# Designing a nanobody against a peptidylprolyl isomerase

The target is a eukaryotic peptidylprolyl isomerase: MGVTKTIIKEGSGEKPKPGQTVVIEYTGWLKDASKSDKKGNKFDSSVGRGDFEVKIGVGQVIRGWDEGVTQMRVGEKATLDISRLNSPGTDSMPSDFGYGARGFPGHIPANADLMFDVELKDLK

The starting nanobody, numbered sequentially along its chain, is: EVQLVESGGGVVQPGGSLRLSCAASGFNFGADTMAWYRQAAGIERELIASILSVNNTFYVDSVKGRFTISRDNSENTMYLQMNSLRAEDTGLYYCARYSLLRVNTNYWGQGTLVTVSS

Structure prediction before any mutation:
């Protein structure tokens, strides 16, 4: 398991506390090591569709987001490089049994590595 | 609050068609993944089709080529066009909202019943 954050644009605000609602714009790709930016097929995006809001740091999103986004400051834009392989508890996360550890049929392979661009716009 | 309301179910003969609708409210419909599940008697609810916010679609093999999922973000409505219906398609059809990012994201409607019988 692991997430590597690379800053695209520095933020100046606070970091989210666990349980706080974050307001985020994101795009997600399957990781493709053959690409220079490692961004393979796009599978999800909030761009142009309204911002994504969620309580962060409390298991309401995939672990790579809980770990990566809690290190971001408001105003920051970053790339999260997320491995979903073989972490303790990954196969035992009940909420993901329909698609989590097995991926999402037709869209995301089981145990796929993911690339996200994330902009932390606000905290609530 | 999230609300999902299915409609369009009914009784049809084998080979017939139905179009199901799912009216959604209480969330940013265009930003979320939407899906159709079905539950036949004595069987667990199963995913049959999904559509991502980026409009990629997925179908299970048993419905591929016969069913078409679509969405109209201006009307906050998802559809399932079901053609060439078979007896094994009989069941309760649910629309669902979820995200590949969100854990525990399946919000469900009440379901709409589809009965395929000769």
């Amino acid at each position: 398991m692991g997430v590597t954050k690379t800053i695209i644009k520095e933020g100046s605000g606070e970091k989210p506390k666990p349980g706080q609602t974050v307001v985020i714009e994101y795009t997600g790709w399957l990781k493709d090591a053959s690409k220079s930016d490692k961004k393979g097929n796009k599978f999800d995006s909030s761009v142009g569709r309204g911002d994504f809001e969620v309580k962060i740091g409390v298991g309401q999103v995939i672990r790579g987001w809980d770990e990566g986004v809690t290190q971001m400051r408001v105003g920051e834009k970053a790339t999260l490089d997320i491995s979903r392989l073989n972490s303790p508890g990954t196969d035992s996360m009940p909420s993901d049994f329909g698609y989590g550890a097995r991926g999402f049929p037709g869209h995301i392979p089981a145990n796929a590595d993911l690339m996200f661009d994330v902009e932390l716009k606000d905290l609530k | 609050e999230v609300q999902l309301v299915e409609s369009g179910g009914g009784v049809v003969q084998p080979g017939g068609s139905l179009r199901l609708s799912c009216a959604a409210s209480g969330f940013n419909f265009g930003a979320d993944t939407m899906a159709w599940y079905r539950q036949a008697a004595g069987i667990e609810r199963e995913l049959i089709a999904s559509i991502l916010s980026v409009n990629n679609t997925f179908y299970v093999d048993s419905v591929k080529g016969r069913f078409t999922i679509s969405r109209d973000n201006s009307e906050n409505t998802m559809y399932l066009q079901m053609n060439s219906l078979r007896a094994e398609d009989t069941g309760l059809y649910y629309c669902a909202r979820y995200s590949l990012l969100r854990v525990n994201t399946n919000y469900w409607g009440q379901g709409t019943l589809v009965t395929v019988s000769s």

All structures and binding outcomes here are computed predictions, not measurements.

## CDR2 beside target H107

Design 1 makes the substitutions S50->T/N56->F in the starting nanobody, the first template, and ranks worse. Both original residues only graze target H107, and binder N56 also brushes target K42. The variant cannot be placed reliably, so no new contacts explain the loss.

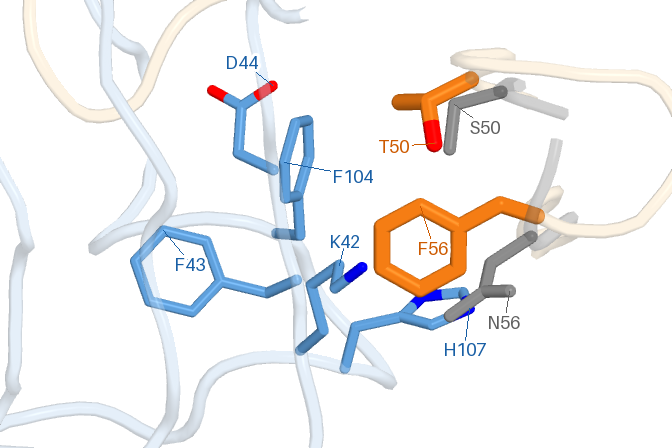
S50->T/N56->F near target K42, F43 and H107, with old side chains gray, new ones orange and target residues blue. In every panel, a dashed line is a polar contact in that particular model; the text counts only contacts that most of the models share.

Design 2 takes S50->T alone and ranks about level with the template, which stays. Threonine turns the glancing contact with target H107 into a hydrogen bond, without evident benefit. Its neutrality points to N56->F, alone or in combination, as the liability in design 1.

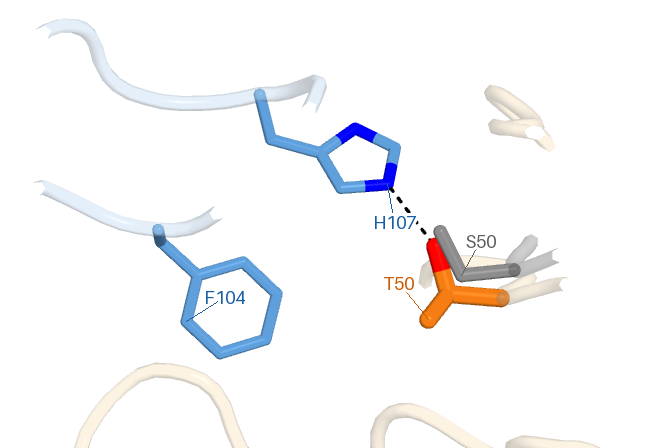
S50->T beside target F104 and H107.

## CDR3, CDR1 and the aromatic pocket

Design 3, L101->W, is predicted to bind worse. Binder L101 sits in a pocket formed by target Y26, F52, I62, W65 and F116, with a backbone hydrogen bond to I62. Tryptophan yields no dependable model of the complex, perhaps because its double ring is too large.

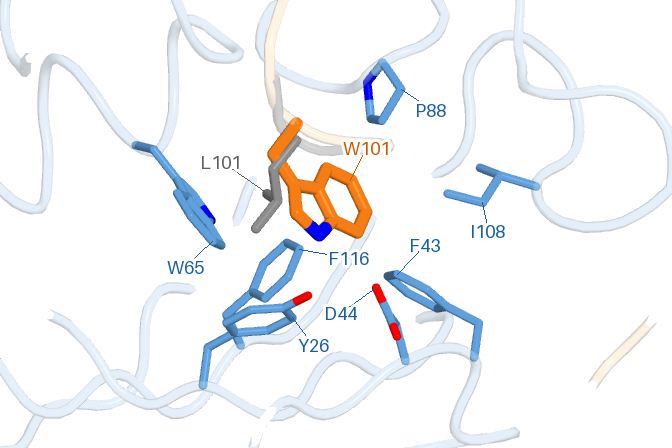
L101->W among target Y26, W65 and F116.

Design 4, A31->L/L101->V, brings a large predicted gain and becomes the template. In CDR1, alanine scarcely reaches the target, whereas leucine lies against target S46 and F52. Valine keeps the backbone bond and the pocket contacts, except for packing on target I62. Added nonpolar burial and an easier pocket fit are both plausible causes, but neither substitution is isolated.

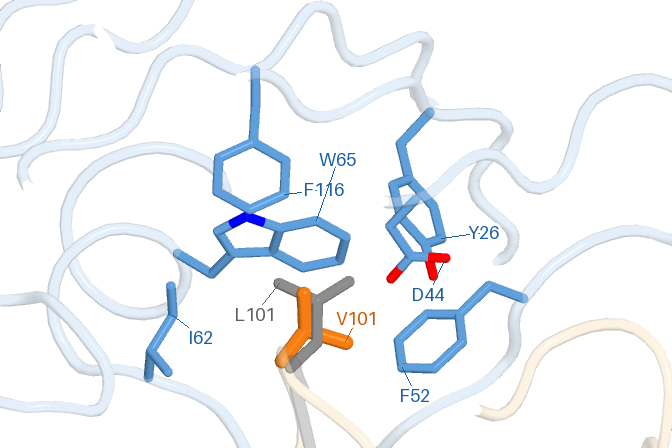
L101->V among target Y26, F52, I62, W65 and F116.

For design 5, Y98->L/L100->Y, the predicted effect is negative. Binder L98 retains target F104 and adds Y99, while binder Y100 retains target F43 and I108 and adds P88 and L114. Binder V101 also reaches target V61. The interface broadens, so the contacts do not explain the loss.

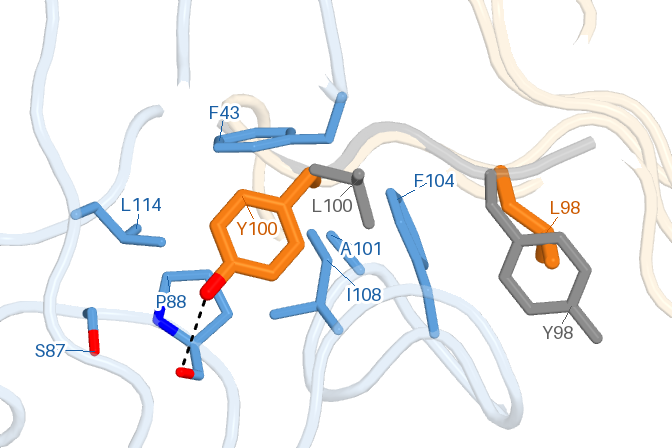
Y98->L/L100->Y near target F43, P88, F104, I108 and L114.

## Polar edges and the pocket's surroundings

Design 6, L52->N/S53->T, ranks better and is carried forward. In CDR2, leucine merely rests on target F43 and H107, whereas asparagine hydrogen-bonds to the F43 backbone and to H107. Threonine preserves serine's bonds to target D44, S45 and R49. Elsewhere, binder N106 gains target F97 and binder F58 loses target H107. The new hydrogen bonds may suit this polar edge, though the pair shares the credit.

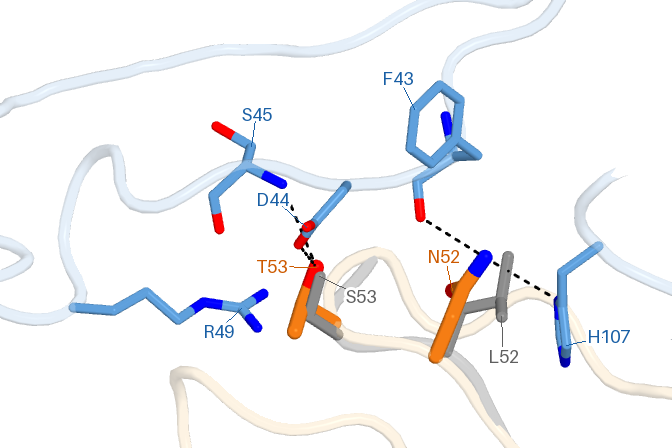
L52->N/S53->T beside target F43, D44, S45, R49 and H107.

With F58->Y/V103->T, design 7 shows essentially no predicted change and is set aside. Either ring at CDR2 position 58 covers target P105 and G106. In CDR3, threonine keeps valine's contacts with target Q60 and V61, touches S92 and adds hydrogen bonds to the G59 and Q60 backbone. Those bonds may only repay the cost of shedding water. Binder N106 also loses target F97.

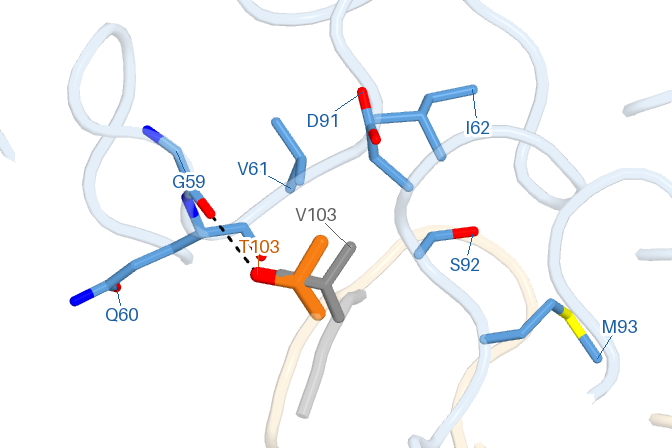
V103->T near target G59, Q60, V61 and S92.

Design 8, V54->F/S99->V, ranks far worse. Binder V54 in CDR2 nestles against target K42 through S45, while binder S99 in CDR3 has no stable partner. No trustworthy complex emerges. Crowding by phenylalanine is one possible cause, and a change in CDR3 shape is another.

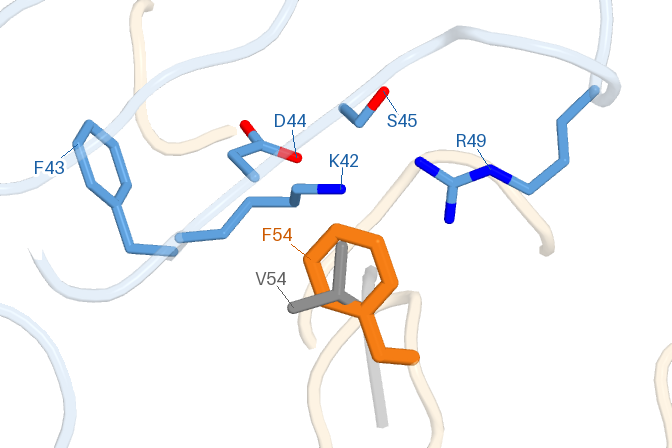
V54->F beside target K42, F43, D44 and S45.

Design 9 combines V101->Y/N106->F, and the predicted loss is large. In the template, binder V101 occupies the aromatic pocket and binder N106 touches target F97; the variant's placement is uncertain. Tyrosine may overfill the pocket, as suspected for tryptophan, but this pair alone cannot show it.

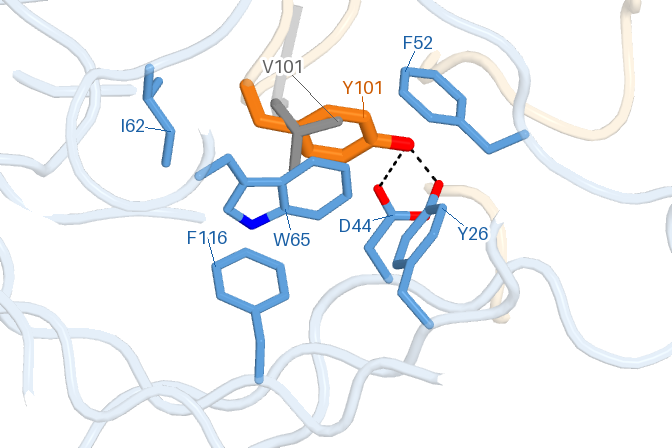
V101->Y among target Y26, F52, W65 and F116.

Design 10, S50->W/V54->W, is predicted to bind far worse. Binder S50 hydrogen-bonds to target H107 in this template, and binder V54 lies along target K42 through S45. The variant has no reliable binding geometry, suggesting that this face of CDR2 cannot accommodate both bulky rings.

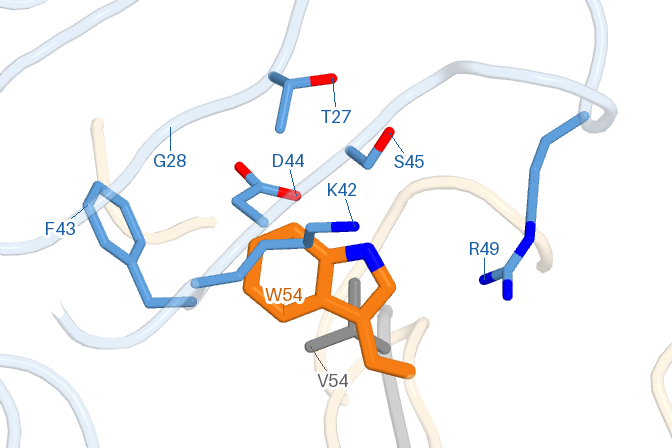
V54->W near target K42 through S45, with the variant laid onto the template's pose.

## CDR3 from rim to pocket

Design 11 takes N106->F alone; the predicted effect is positive, and it becomes the template. Both side chains touch target F97, but phenylalanine probably gives that ring a better nonpolar partner. Binder L31 gains target R49, while binder R102 loses its bond to the backbone of target E53. The result implicates V101->Y in the loss of design 9.

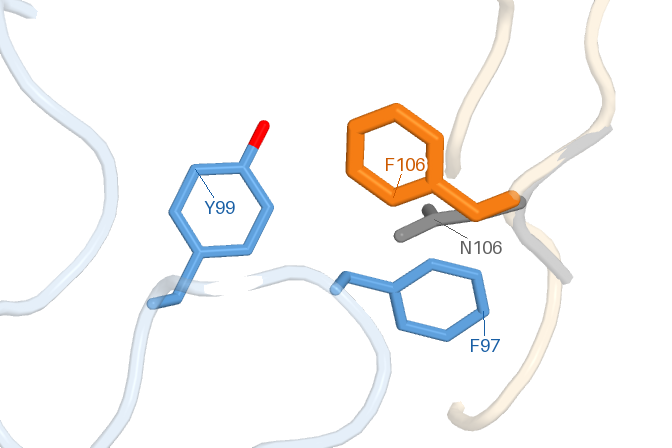
N106->F beside target F97 and Y99.

Design 12, V103->I, ranks about the same and is not adopted. Isoleucine keeps the backbone bond to target Q60 and the packing on Q60 and V61, and extends to I62. The extra carbon apparently adds little.

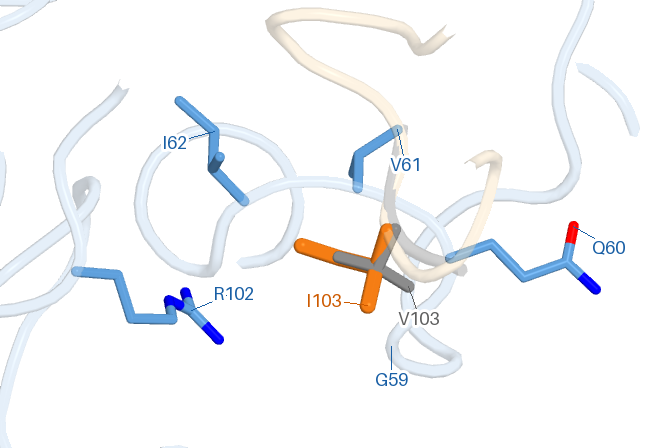
V103->I near target Q60, V61 and I62.

Design 13, T53->L/V101->I, gives a large predicted loss. Lacking a hydroxyl, leucine gives up the CDR2 hydrogen bonds to target D44 and S45, though it keeps the backbone bond to R49 and packs there. Isoleucine adds target V61 to the pocket contacts, while binder L31 loses target F52. The missing bonds are a likely cause, but isoleucine may contribute.

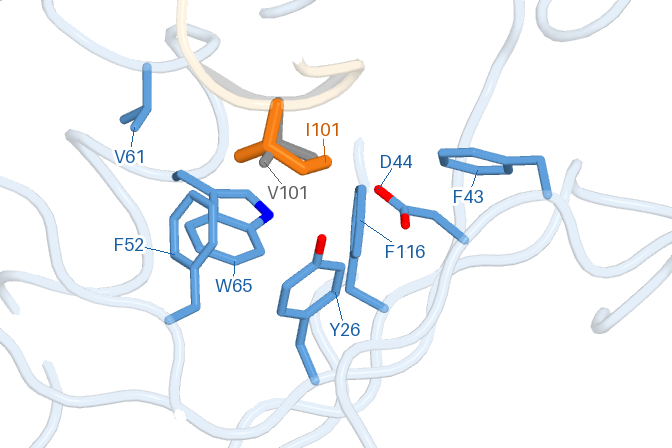
V101->I among target Y26, F52, V61, W65 and F116.

In design 14, S99->N/V101->D, the predicted effect is strongly negative. Aspartate hydrogen-bonds to target Y26 but loses valine's packing on F52 and F116 and brings a like charge near target D44. Binder N99 now touches target F52, where serine only brushed F104. Binder L31 and V54 lose target R49 and S45, respectively. Burying a charge in the aromatic pocket is probably costly, although it is not tested alone.

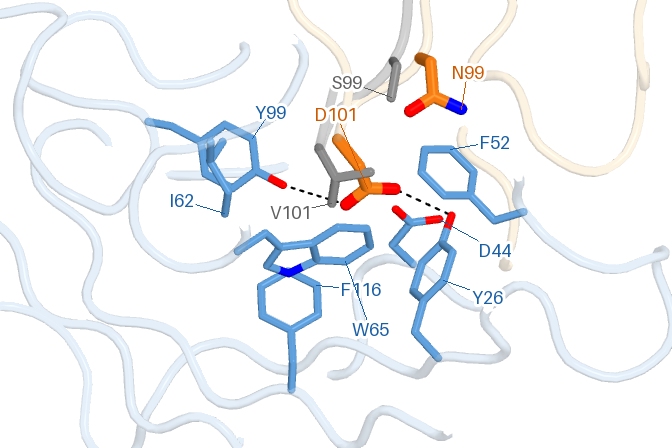
S99->N/V101->D near target Y26, D44, F52 and F116.

## Around target F43, R49 and H107

Design 15, N52->F, ranks far worse. Phenylalanine lies against target F43 and H107 but cannot make asparagine's hydrogen bonds, and binder S50 loses its own bond to H107. Together with design 6, this suggests that the site rewards polar pairing over nonpolar contact.

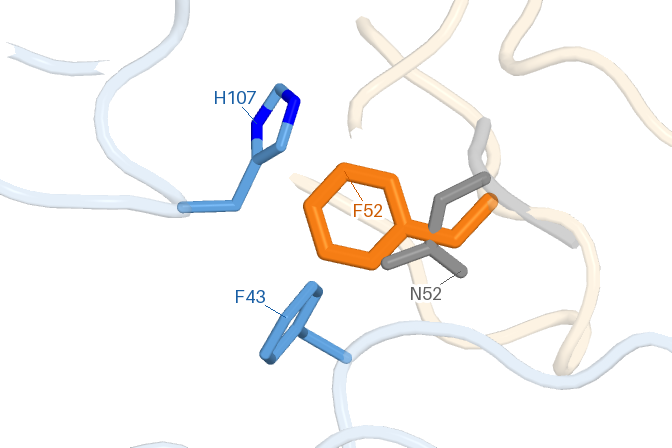
N52->F beside target F43 and H107.

Design 16, G30->Q/R102->I, is predicted to bind worse. Glutamine trades glycine's backbone hydrogen bond to target R49 for packing, and binder L31 loses contact with that arginine. Isoleucine at binder position 102 keeps the contacts with target F52 and V54. The visible disruption is in CDR1, though either substitution could be responsible.

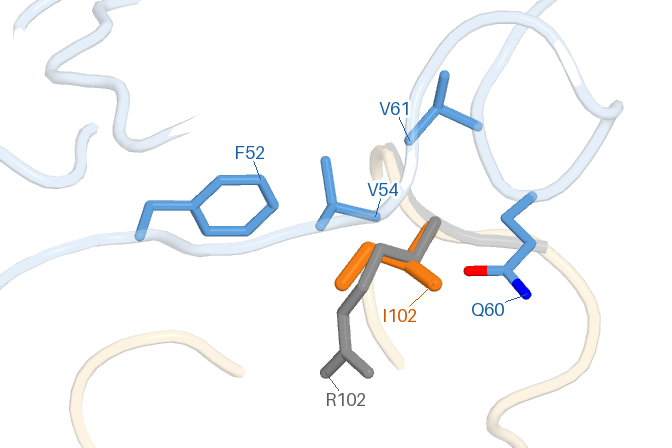
R102->I near target F52, V54, Q60 and V61.

For design 17, F58->I/F106->W, the predicted effect is neutral, so the template stays. Isoleucine shifts the contact from target P105 and G106 to G106 and H107. Tryptophan keeps target F97 and adds P94, while binder L100 loses target F104. These changes may offset one another.

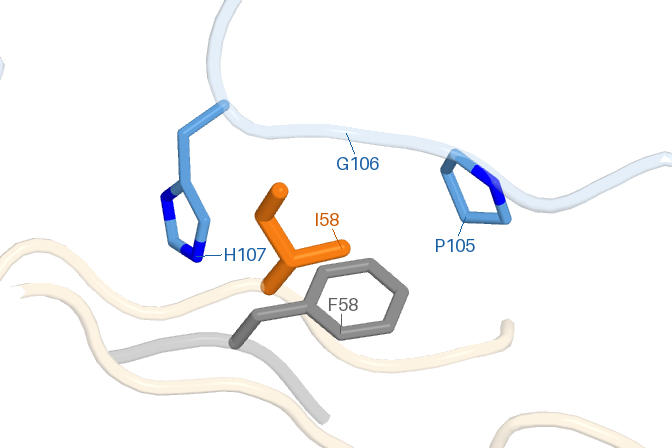
F58->I beside target P105, G106 and H107.

Design 18, V54->E, produces a predicted loss. Glutamate retains packing on target K42 through D44, bonds to the S45 backbone and forms a salt bridge with R49. However, binder G30 and L31 both lose their contacts with target R49, suggesting that the salt bridge competes with CDR1 for it.

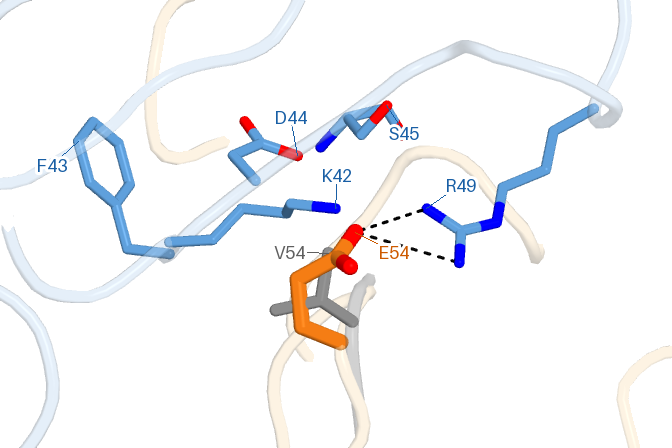
V54->E near target K42, D44, S45 and R49.

## The whole interface

Design 11 is the best overall. It carries A31->L/L52->N/S53->T/L101->V/N106->F, ranks far better than the starting nanobody and has a confidently predicted interface.

Its sequence is: EVQLVESGGGVVQPGGSLRLSCAASGFNFGLDTMAWYRQAAGIERELIASINTVNNTFYVDSVKGRFTISRDNSENTMYLQMNSLRAEDTGLYYCARYSLVRVNTFYWGQGTLVTVSS

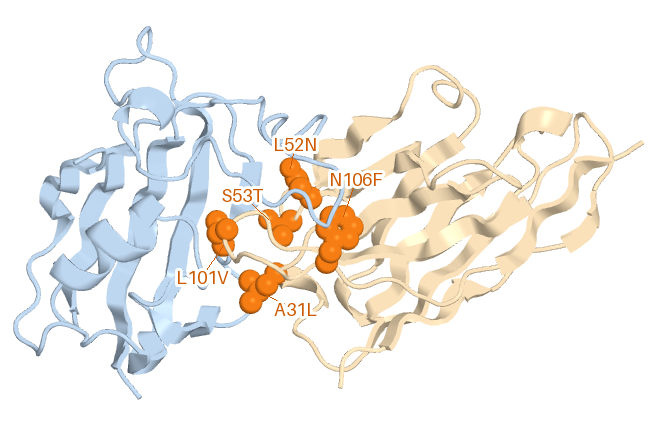
The final complex, with the target pale blue, the binder pale orange and side chains that differ from the start as orange spheres.

The predictions favor a compact nonpolar residue, here valine, at binder position 101, in the pocket of target Y26, F52, W65 and F116. Backbone bonds from binder positions 101 and 103 hold CDR3 against target I62 and Q60. Nearby, binder Y98 and L100 cover target F104, and an aromatic ring at binder position 106 suits target F97.

In CDR2, they favor small hydrogen-bonding side chains: N52 for target H107 and the F43 backbone, and a hydroxyl at 53 for target D44 and S45, followed by a compact valine at binder position 54. In CDR1, the favored design has G30 bonded to target R49 and binder L31 against target S46, R49 and F52.

The predictions disfavor large rings or a negative charge at binder position 101, phenylalanine at 52 or 56, loss of the hydroxyl at 53, and bulky rings or glutamate at 54, although several of these warnings rest on paired substitutions. Extra contacts alone do not ensure a predicted gain, especially when existing hydrogen bonds are lost to make them.